Biochemist: The target is plasmid stabilization system protein ParE from Candidatus Kentron sp. DK: MMAKLYFTERYKRDLLRIYKTSLRDFGYGTAQKTMRQIRAVEARLREDELIGKTDPEHHSHRFSFVSIRNSQKLFFEKDGDVIYMVTAGHDHRNWKVLLKGLERYTDEQISKSKR

The starting binder is this nanobody, numbered sequentially: EVQLVESGGGLVQPGGSLRLSCAASGRTSSVEVMAWFRQAPGQEREFVAGIFLSEGEKLYADSVRGRFTNSRDNSKNTLYLQMNSLRAEDTAVYYCAAIDVLDVSYDSPDPPLEYWGQGTLVTVSS

Computed backbone of the complex, before any changes:
Amino acid sequence: MMAKLYFTERYKRDLLRIYKTSLRDFGYGTAQKTMRQIRAVEARLREDELIGKTDPEHHSHRFSFVSIRNSQKLFFEKDGDVIYMVTAGHDHRNWKVLLKGLERYTDEQISKSKR
Amino acid sequence: EVQLVESGGGLVQPGGSLRLSCAASGRTSSVEVMAWFRQAPGQEREFVAGIFLSEGEKLYADSVRGRFTNSRDNSKNTLYLQMNSLRAEDTAVYYCAAIDVLDVSYDSPDPPLEYWGQGTLVTVSS
């Protein structure tokens, strides 16, 4: 059974930022590789081949994540058969603060998707 | 679906100039990057220049920086590559590309992130 992915506006902006930063700093090949890795994780989440993890101490009690080795973390929340992609980024010193700040936003995005 | 048509290729002397055009049509509203690539015989396709469409930032490969200028007509979906001080090593087929970084509407394991034109040949005689 395939899940439906919902891409929040924040997540979309994060992916674009990741692509632009990678292209500028490391070149086209690296940018394409990074995006292929992200898309592969999204596909595995859609196909229920990945569950993700939580890290309440360093991240969030609420949001699950998948780490791409030596690259990006992808944060999401499952709500029924929908997986909400919330944010993405490279290793942050303050994931816990950022993710706490995204809880209300995520509630709003979930509510918007159901209207 | 994005369609790209390059034009402006031709034969030019070393030190000369040439301007390539790329007309984009179709569903272009989701395209985030437009870029030029080139491929010389026996070589892999390489990045030449790119433009981030939302903010207009331009990027160049080191081999062309200072000689090539990438630009876009914001009232038209047309990408330009002004090539100055051309050298024999610039000889290649030049391709325009449109990149939909955020294309998330796929049911296939091989998602199309890039749209390519047919290419236009640039020959620098030496």

Structural biologist: Every structure and binding effect we discuss is computed rather than measured.

Biochemist: The first trial mutates the nanobody's CDR2. Is L59S a stronger or weaker binder than the template, our best design so far?

Structural biologist: Far weaker, by prediction. L59 rests against target L23 and R24. Serine may be too short to reach them, but the variant has no reliable pose to confirm that.

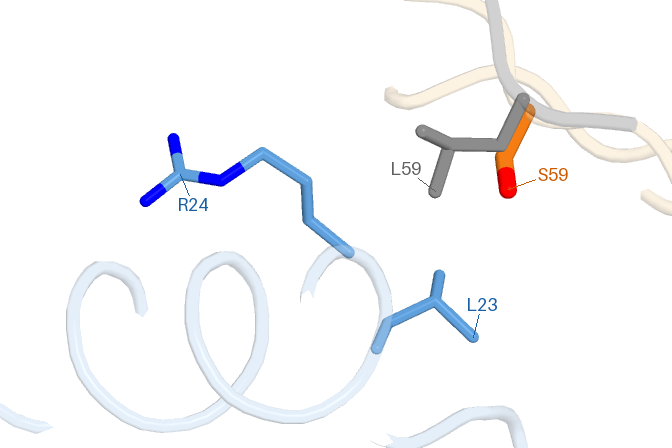
L59S with target L23 and R24, showing the old side chain in gray, the new in orange and target residues in blue. Dashes in these pictures mark polar contacts in a single prediction; the text goes by what most predictions agree on, which may be fewer bonds.

Biochemist: Would V33L, in CDR1, outcompete the template?

Structural biologist: Yes, it is predicted to. Valine only grazes target Y19, while the longer leucine packs against it, probably filling a hydrophobic gap. Binder F47 gains target L23, F52 gains Y19, and E57 forms a salt bridge to K20, though binder E55 loses its packing there. V33L joins the template.

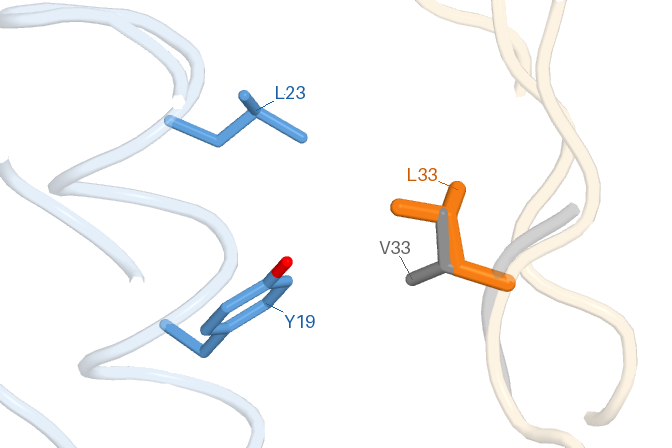
V33L with target Y19 and L23.

Biochemist: Does L102V, in CDR3, leave binding better or worse?

Structural biologist: Worse, as modelled. Both residues touch target K12, L15 and L16, so the contacts don't explain it. Perhaps the shorter valine fits less snugly.

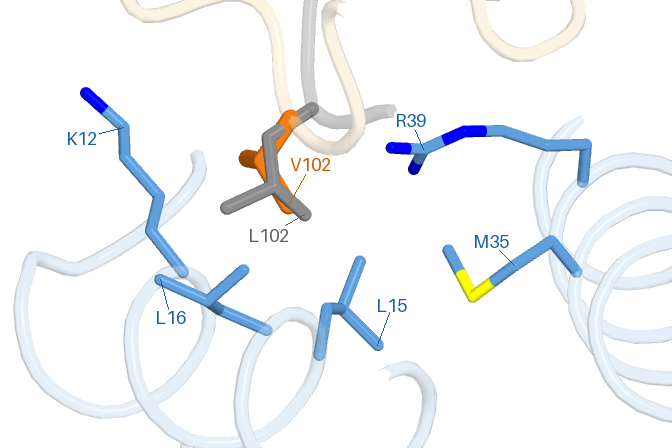
L102V with target K12, L15, L16, M35 and R39.

Biochemist: Is E55D, in CDR2, likely to gain or lose affinity?

Structural biologist: It is expected to gain, and is carried forward. Both acids form a salt bridge with target K20, but the shorter aspartate may give up less flexibility doing so. Binder Y106 also shifts from target K4 to F7.

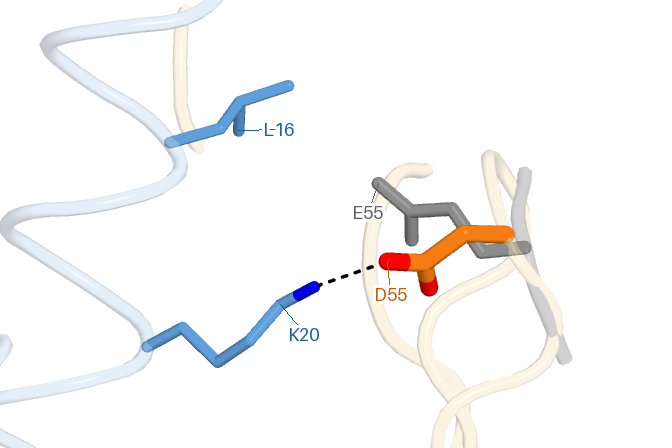
E55D with target L16 and K20.

Biochemist: If the template acquires D103N in CDR3, which way does binding move?

Structural biologist: Upward, the prediction says, so it stays in. Aspartate scarcely reaches target R39, and asparagine has no lasting contact. Removing the charge may let the loop resettle: binder P109 gains target L5, R39 and E42, while binder Y106 and P111 leave F7 and R39, respectively.

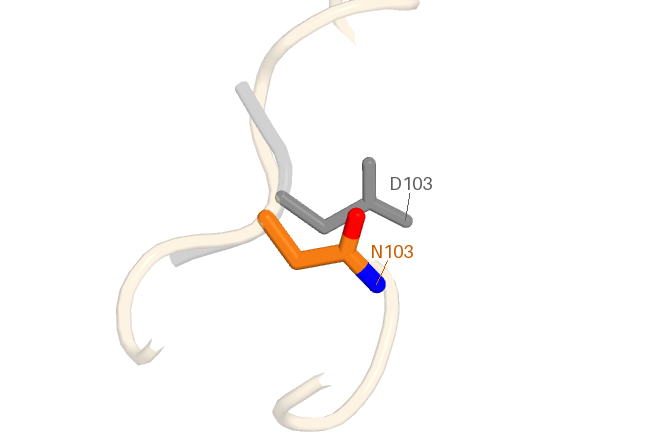
D103N, with no target residue close enough to draw.

Biochemist: Is E57D, in CDR2, stronger or weaker than the template?

Structural biologist: Neither; it is predicted to be about on par. Aspartate keeps the packing and salt bridge with target K20 but drops the bridge to R24, and binder D110 loses its backbone hydrogen bond to target R39. Both bonds seem dispensable here. The template keeps E57.

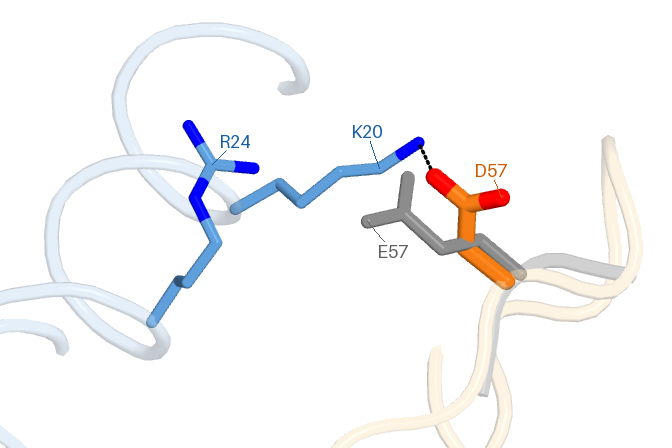
E57D with target K20 and R24.

Biochemist: Would P109D, in CDR3, outcompete the template?

Structural biologist: No, it is expected to lose. Proline lies against target L5, R39, E42, A43 and R46; aspartate retains only A43, possibly because its charge suits that patch poorly. Binder D110 loses its bond to target R39, and new packing by binder V104 and Y106 apparently cannot compensate.

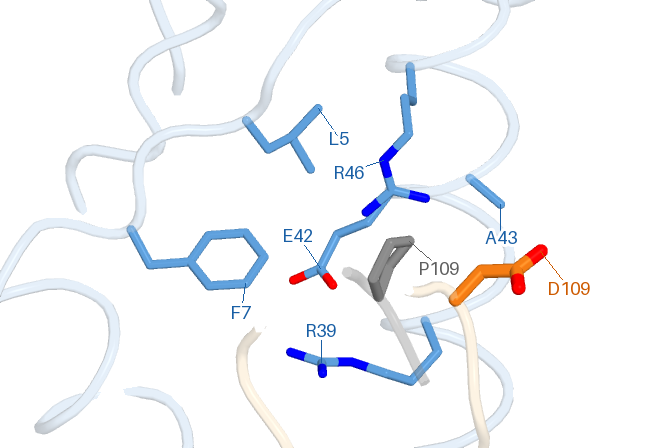
P109D with target L5, F7, R39, E42, A43 and R46.

Biochemist: Tell me whether L59N+P109G leaves binding better or worse.

Structural biologist: Better, as computed, making this the template. N59 keeps target L23 but releases R24, and G109 trades proline's broad packing for a light touch on target F7 and R39. Binder D107 now meets target K4 and hydrogen-bonds to L5, backbone to backbone, while binder E57 loses its R24 bridge and L102 leaves target L16. Glycine's flexibility may permit the backbone pairing, but neither mutation can be credited alone.

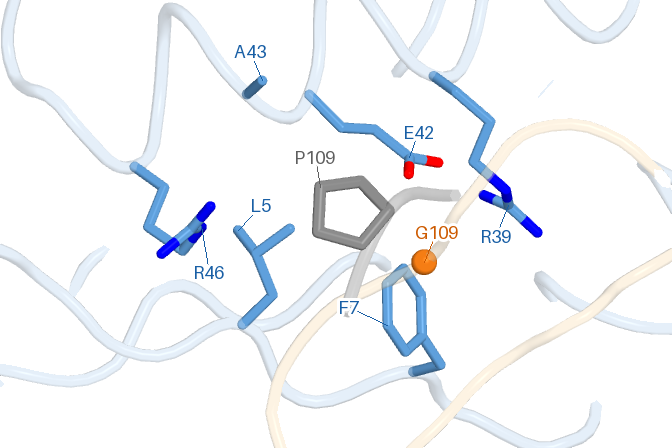
P109G with target L5, F7, R39, E42, A43 and R46.

Biochemist: Is G109D likely to gain or lose affinity?

Structural biologist: A loss is predicted. Aspartate gives up even glycine's faint contacts, binder D107 leaves target K4 and L5, and binder D110 loses its R39 bond. As before, aspartate here seems to unsettle the surrounding loop.

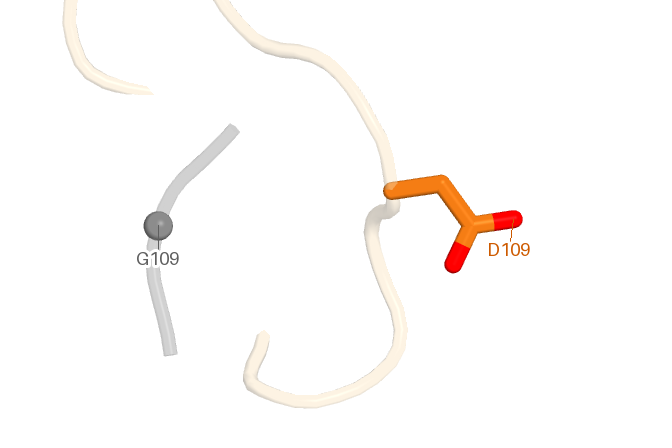
G109D, with the old binder laid onto the new pose and no target residue close enough to draw.

Biochemist: Suppose the template acquires S108M in CDR3. Where does binding go?

Structural biologist: Probably nowhere; modelled binding stays flat. Serine skims target L5, F7 and R46. Methionine settles against R46, but that seems to add little, so serine stays.

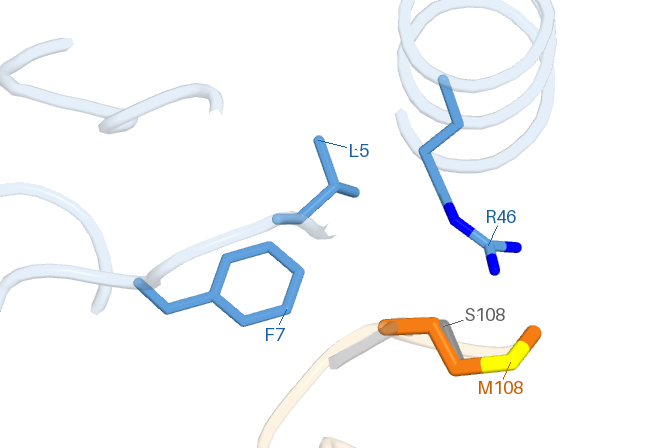
S108M with target L5, F7 and R46.

Biochemist: Is L102F a stronger or weaker binder?

Structural biologist: Weaker, by prediction. Phenylalanine keeps target K12 and the backbone hydrogen bond to R39, and adds L15 and L16. However, binder D107 loses target K4 and L5, suggesting that the bulky ring fits at the expense of the loop further along.

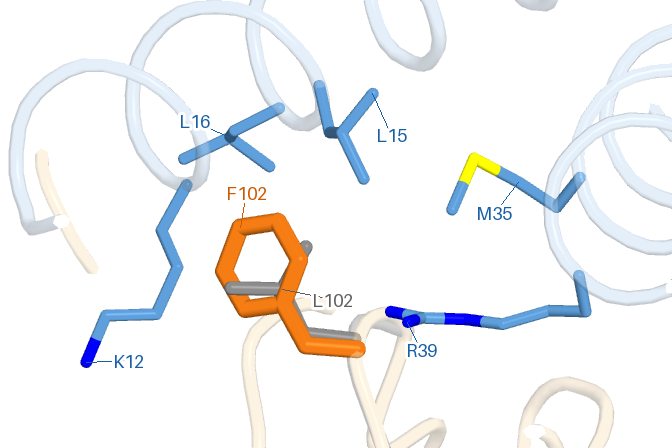
L102F with target K12, L15, L16, M35 and R39.

Biochemist: Would P111W, also in CDR3, outcompete the template?

Structural biologist: No, it is predicted to lose. Proline sits against target R36, and tryptophan extends to Q32, M35 and R39 too. But binder V101 loses target L16 and M35, and binder D107 loses K4, although V104 gains target K12. The large ring may displace better packing.

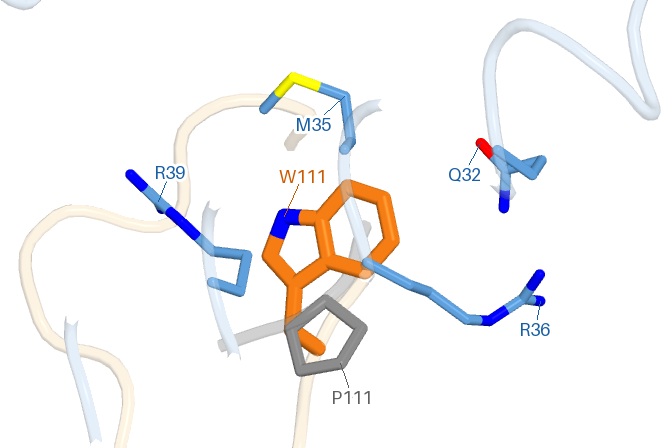
P111W with target Q32, M35, R36 and R39.

Biochemist: Does S108I leave binding better or worse?

Structural biologist: Neither; computed binding is about equal. Like serine, isoleucine only brushes target F7 and R46. Binder D107 loses its backbone bond to target L5, so that bond alone may not be decisive. The template is unchanged.

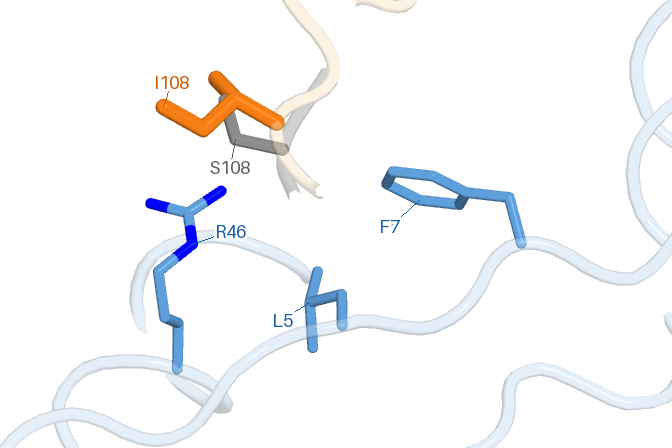
S108I with target L5, F7 and R46.

Biochemist: Is D110F, in CDR3, likely to gain or lose affinity?

Structural biologist: Neither; predicted affinity holds, and D110 stays. Both residues make a backbone hydrogen bond to target R39, which presumably depends little on the side chain.

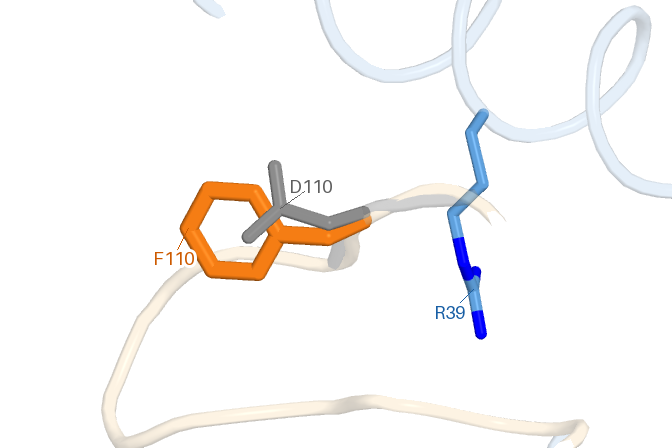
D110F with target R39.

Biochemist: If the template acquires E57P, which way does binding move?

Structural biologist: It is expected to stay level. In this template E57 hardly reaches target K20, so proline, with no stable contact, probably has little to forfeit. E57 remains.

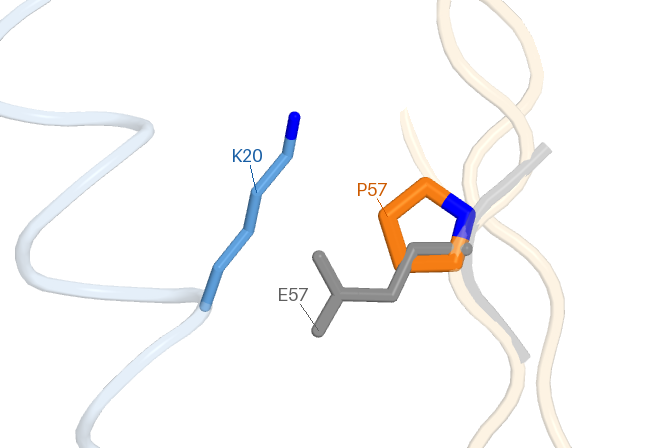
E57P with target K20.

Biochemist: Is P112F, in CDR3, stronger or weaker than the template?

Structural biologist: Far weaker, as modelled. Proline nestles against target Q32 and M35; phenylalanine keeps only Q32. Binder V101 loses target L16 and M35, and binder D107 loses K4, despite new loop contacts with target R39 and E42. Proline's compact, rigid ring probably helps seat the loop.

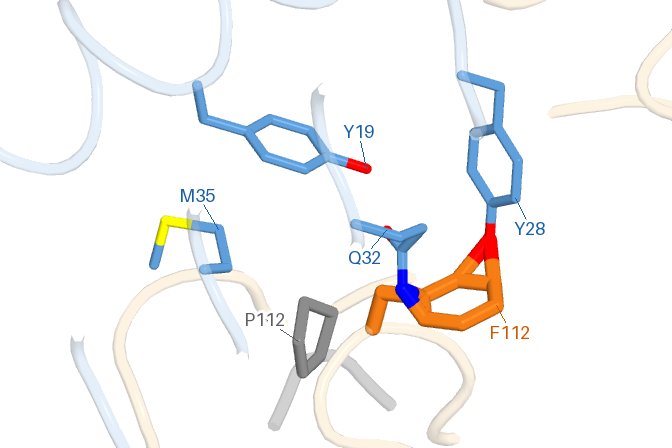
P112F with target Y19, Y28, Q32 and M35.

Biochemist: Would E114A, near the end of CDR3, outcompete the template?

Structural biologist: No, the prediction has it losing. Glutamate hydrogen-bonds to target Y28 and Q32, which alanine's methyl group cannot do. Those bonds may anchor the loop, since binder V101 also loses target M35 and binder D107 leaves K4 and L5, though L102 regains target L16.

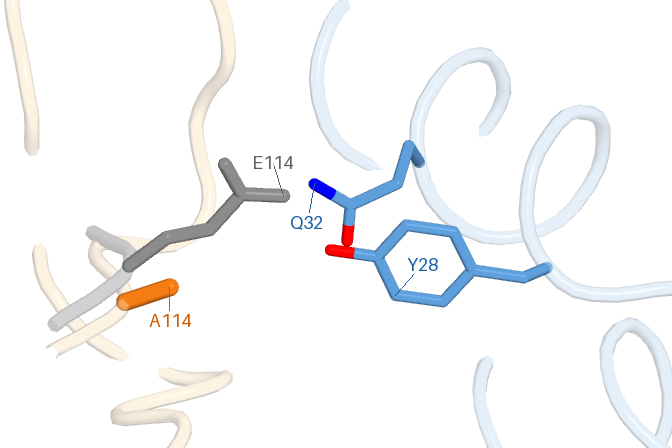
E114A with target Y28 and Q32.

Biochemist: Tell me whether S108R leaves binding better or worse.

Structural biologist: Neither; predicted binding is about equal, so serine stays. Arginine turns a glancing contact with target R46 into packing but brings two positive charges together, and the effects may cancel.

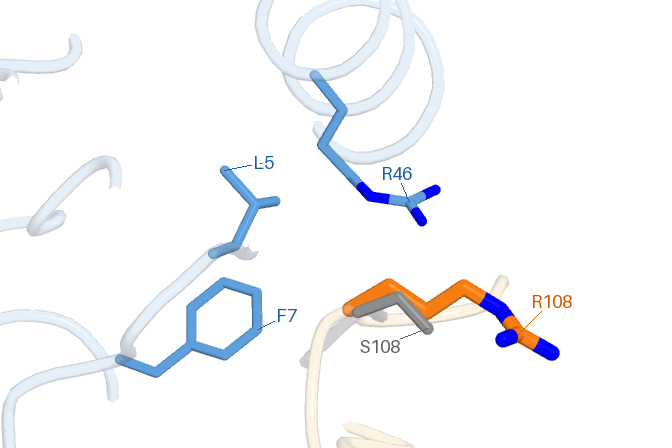
S108R with target L5, F7 and R46.

Biochemist: Which design comes out best overall?

Structural biologist: V33L+E55D+L59N+D103N+P109G, which has a confidently modelled interface and is predicted to bind far better than the start: EVQLVESGGGLVQPGGSLRLSCAASGRTSSVELMAWFRQAPGQEREFVAGIFLSDGEKNYADSVRGRFTNSRDNSKNTLYLQMNSLRAEDTAVYYCAAIDVLNVSYDSGDPPLEYWGQGTLVTVSS

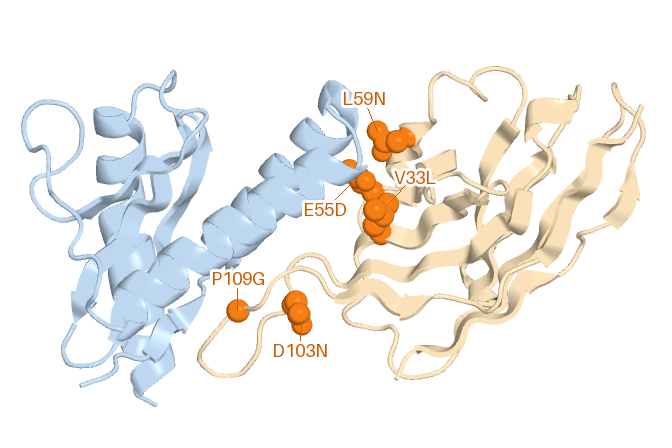
The final complex, with the target pale blue, the binder pale orange and side chains that differ from the start as orange spheres.

Biochemist: So what does this target want from a binder?

Structural biologist: The predictions favor hydrophobic cover for the target's helical L16, Y19, L23, Y28 and M35, supplied by binder L33, F37, F47, F52, I99, V101 and P112. Size matters: leucine is preferred to valine at binder position 33, and to both valine and phenylalanine at 102. Around that core, they favor a short acid at 55 for target K20, and glutamate at 114 to accept hydrogen bonds from target Y28 and Q32.

In CDR3, they favor neutral asparagine at 103 and prolines at 111 and 112. Glycine at 109, together with asparagine at 59 in CDR2, accompanies the pairing of binder D107 with target K4 and L5. Binder positions 57, 108 and 110 tolerate the mutations tried. The predictions argue against serine at 59, aspartate at 109, alanine at 114 and large aromatics at 102, 111 or 112, whose new contacts come at the cost of others along the loop.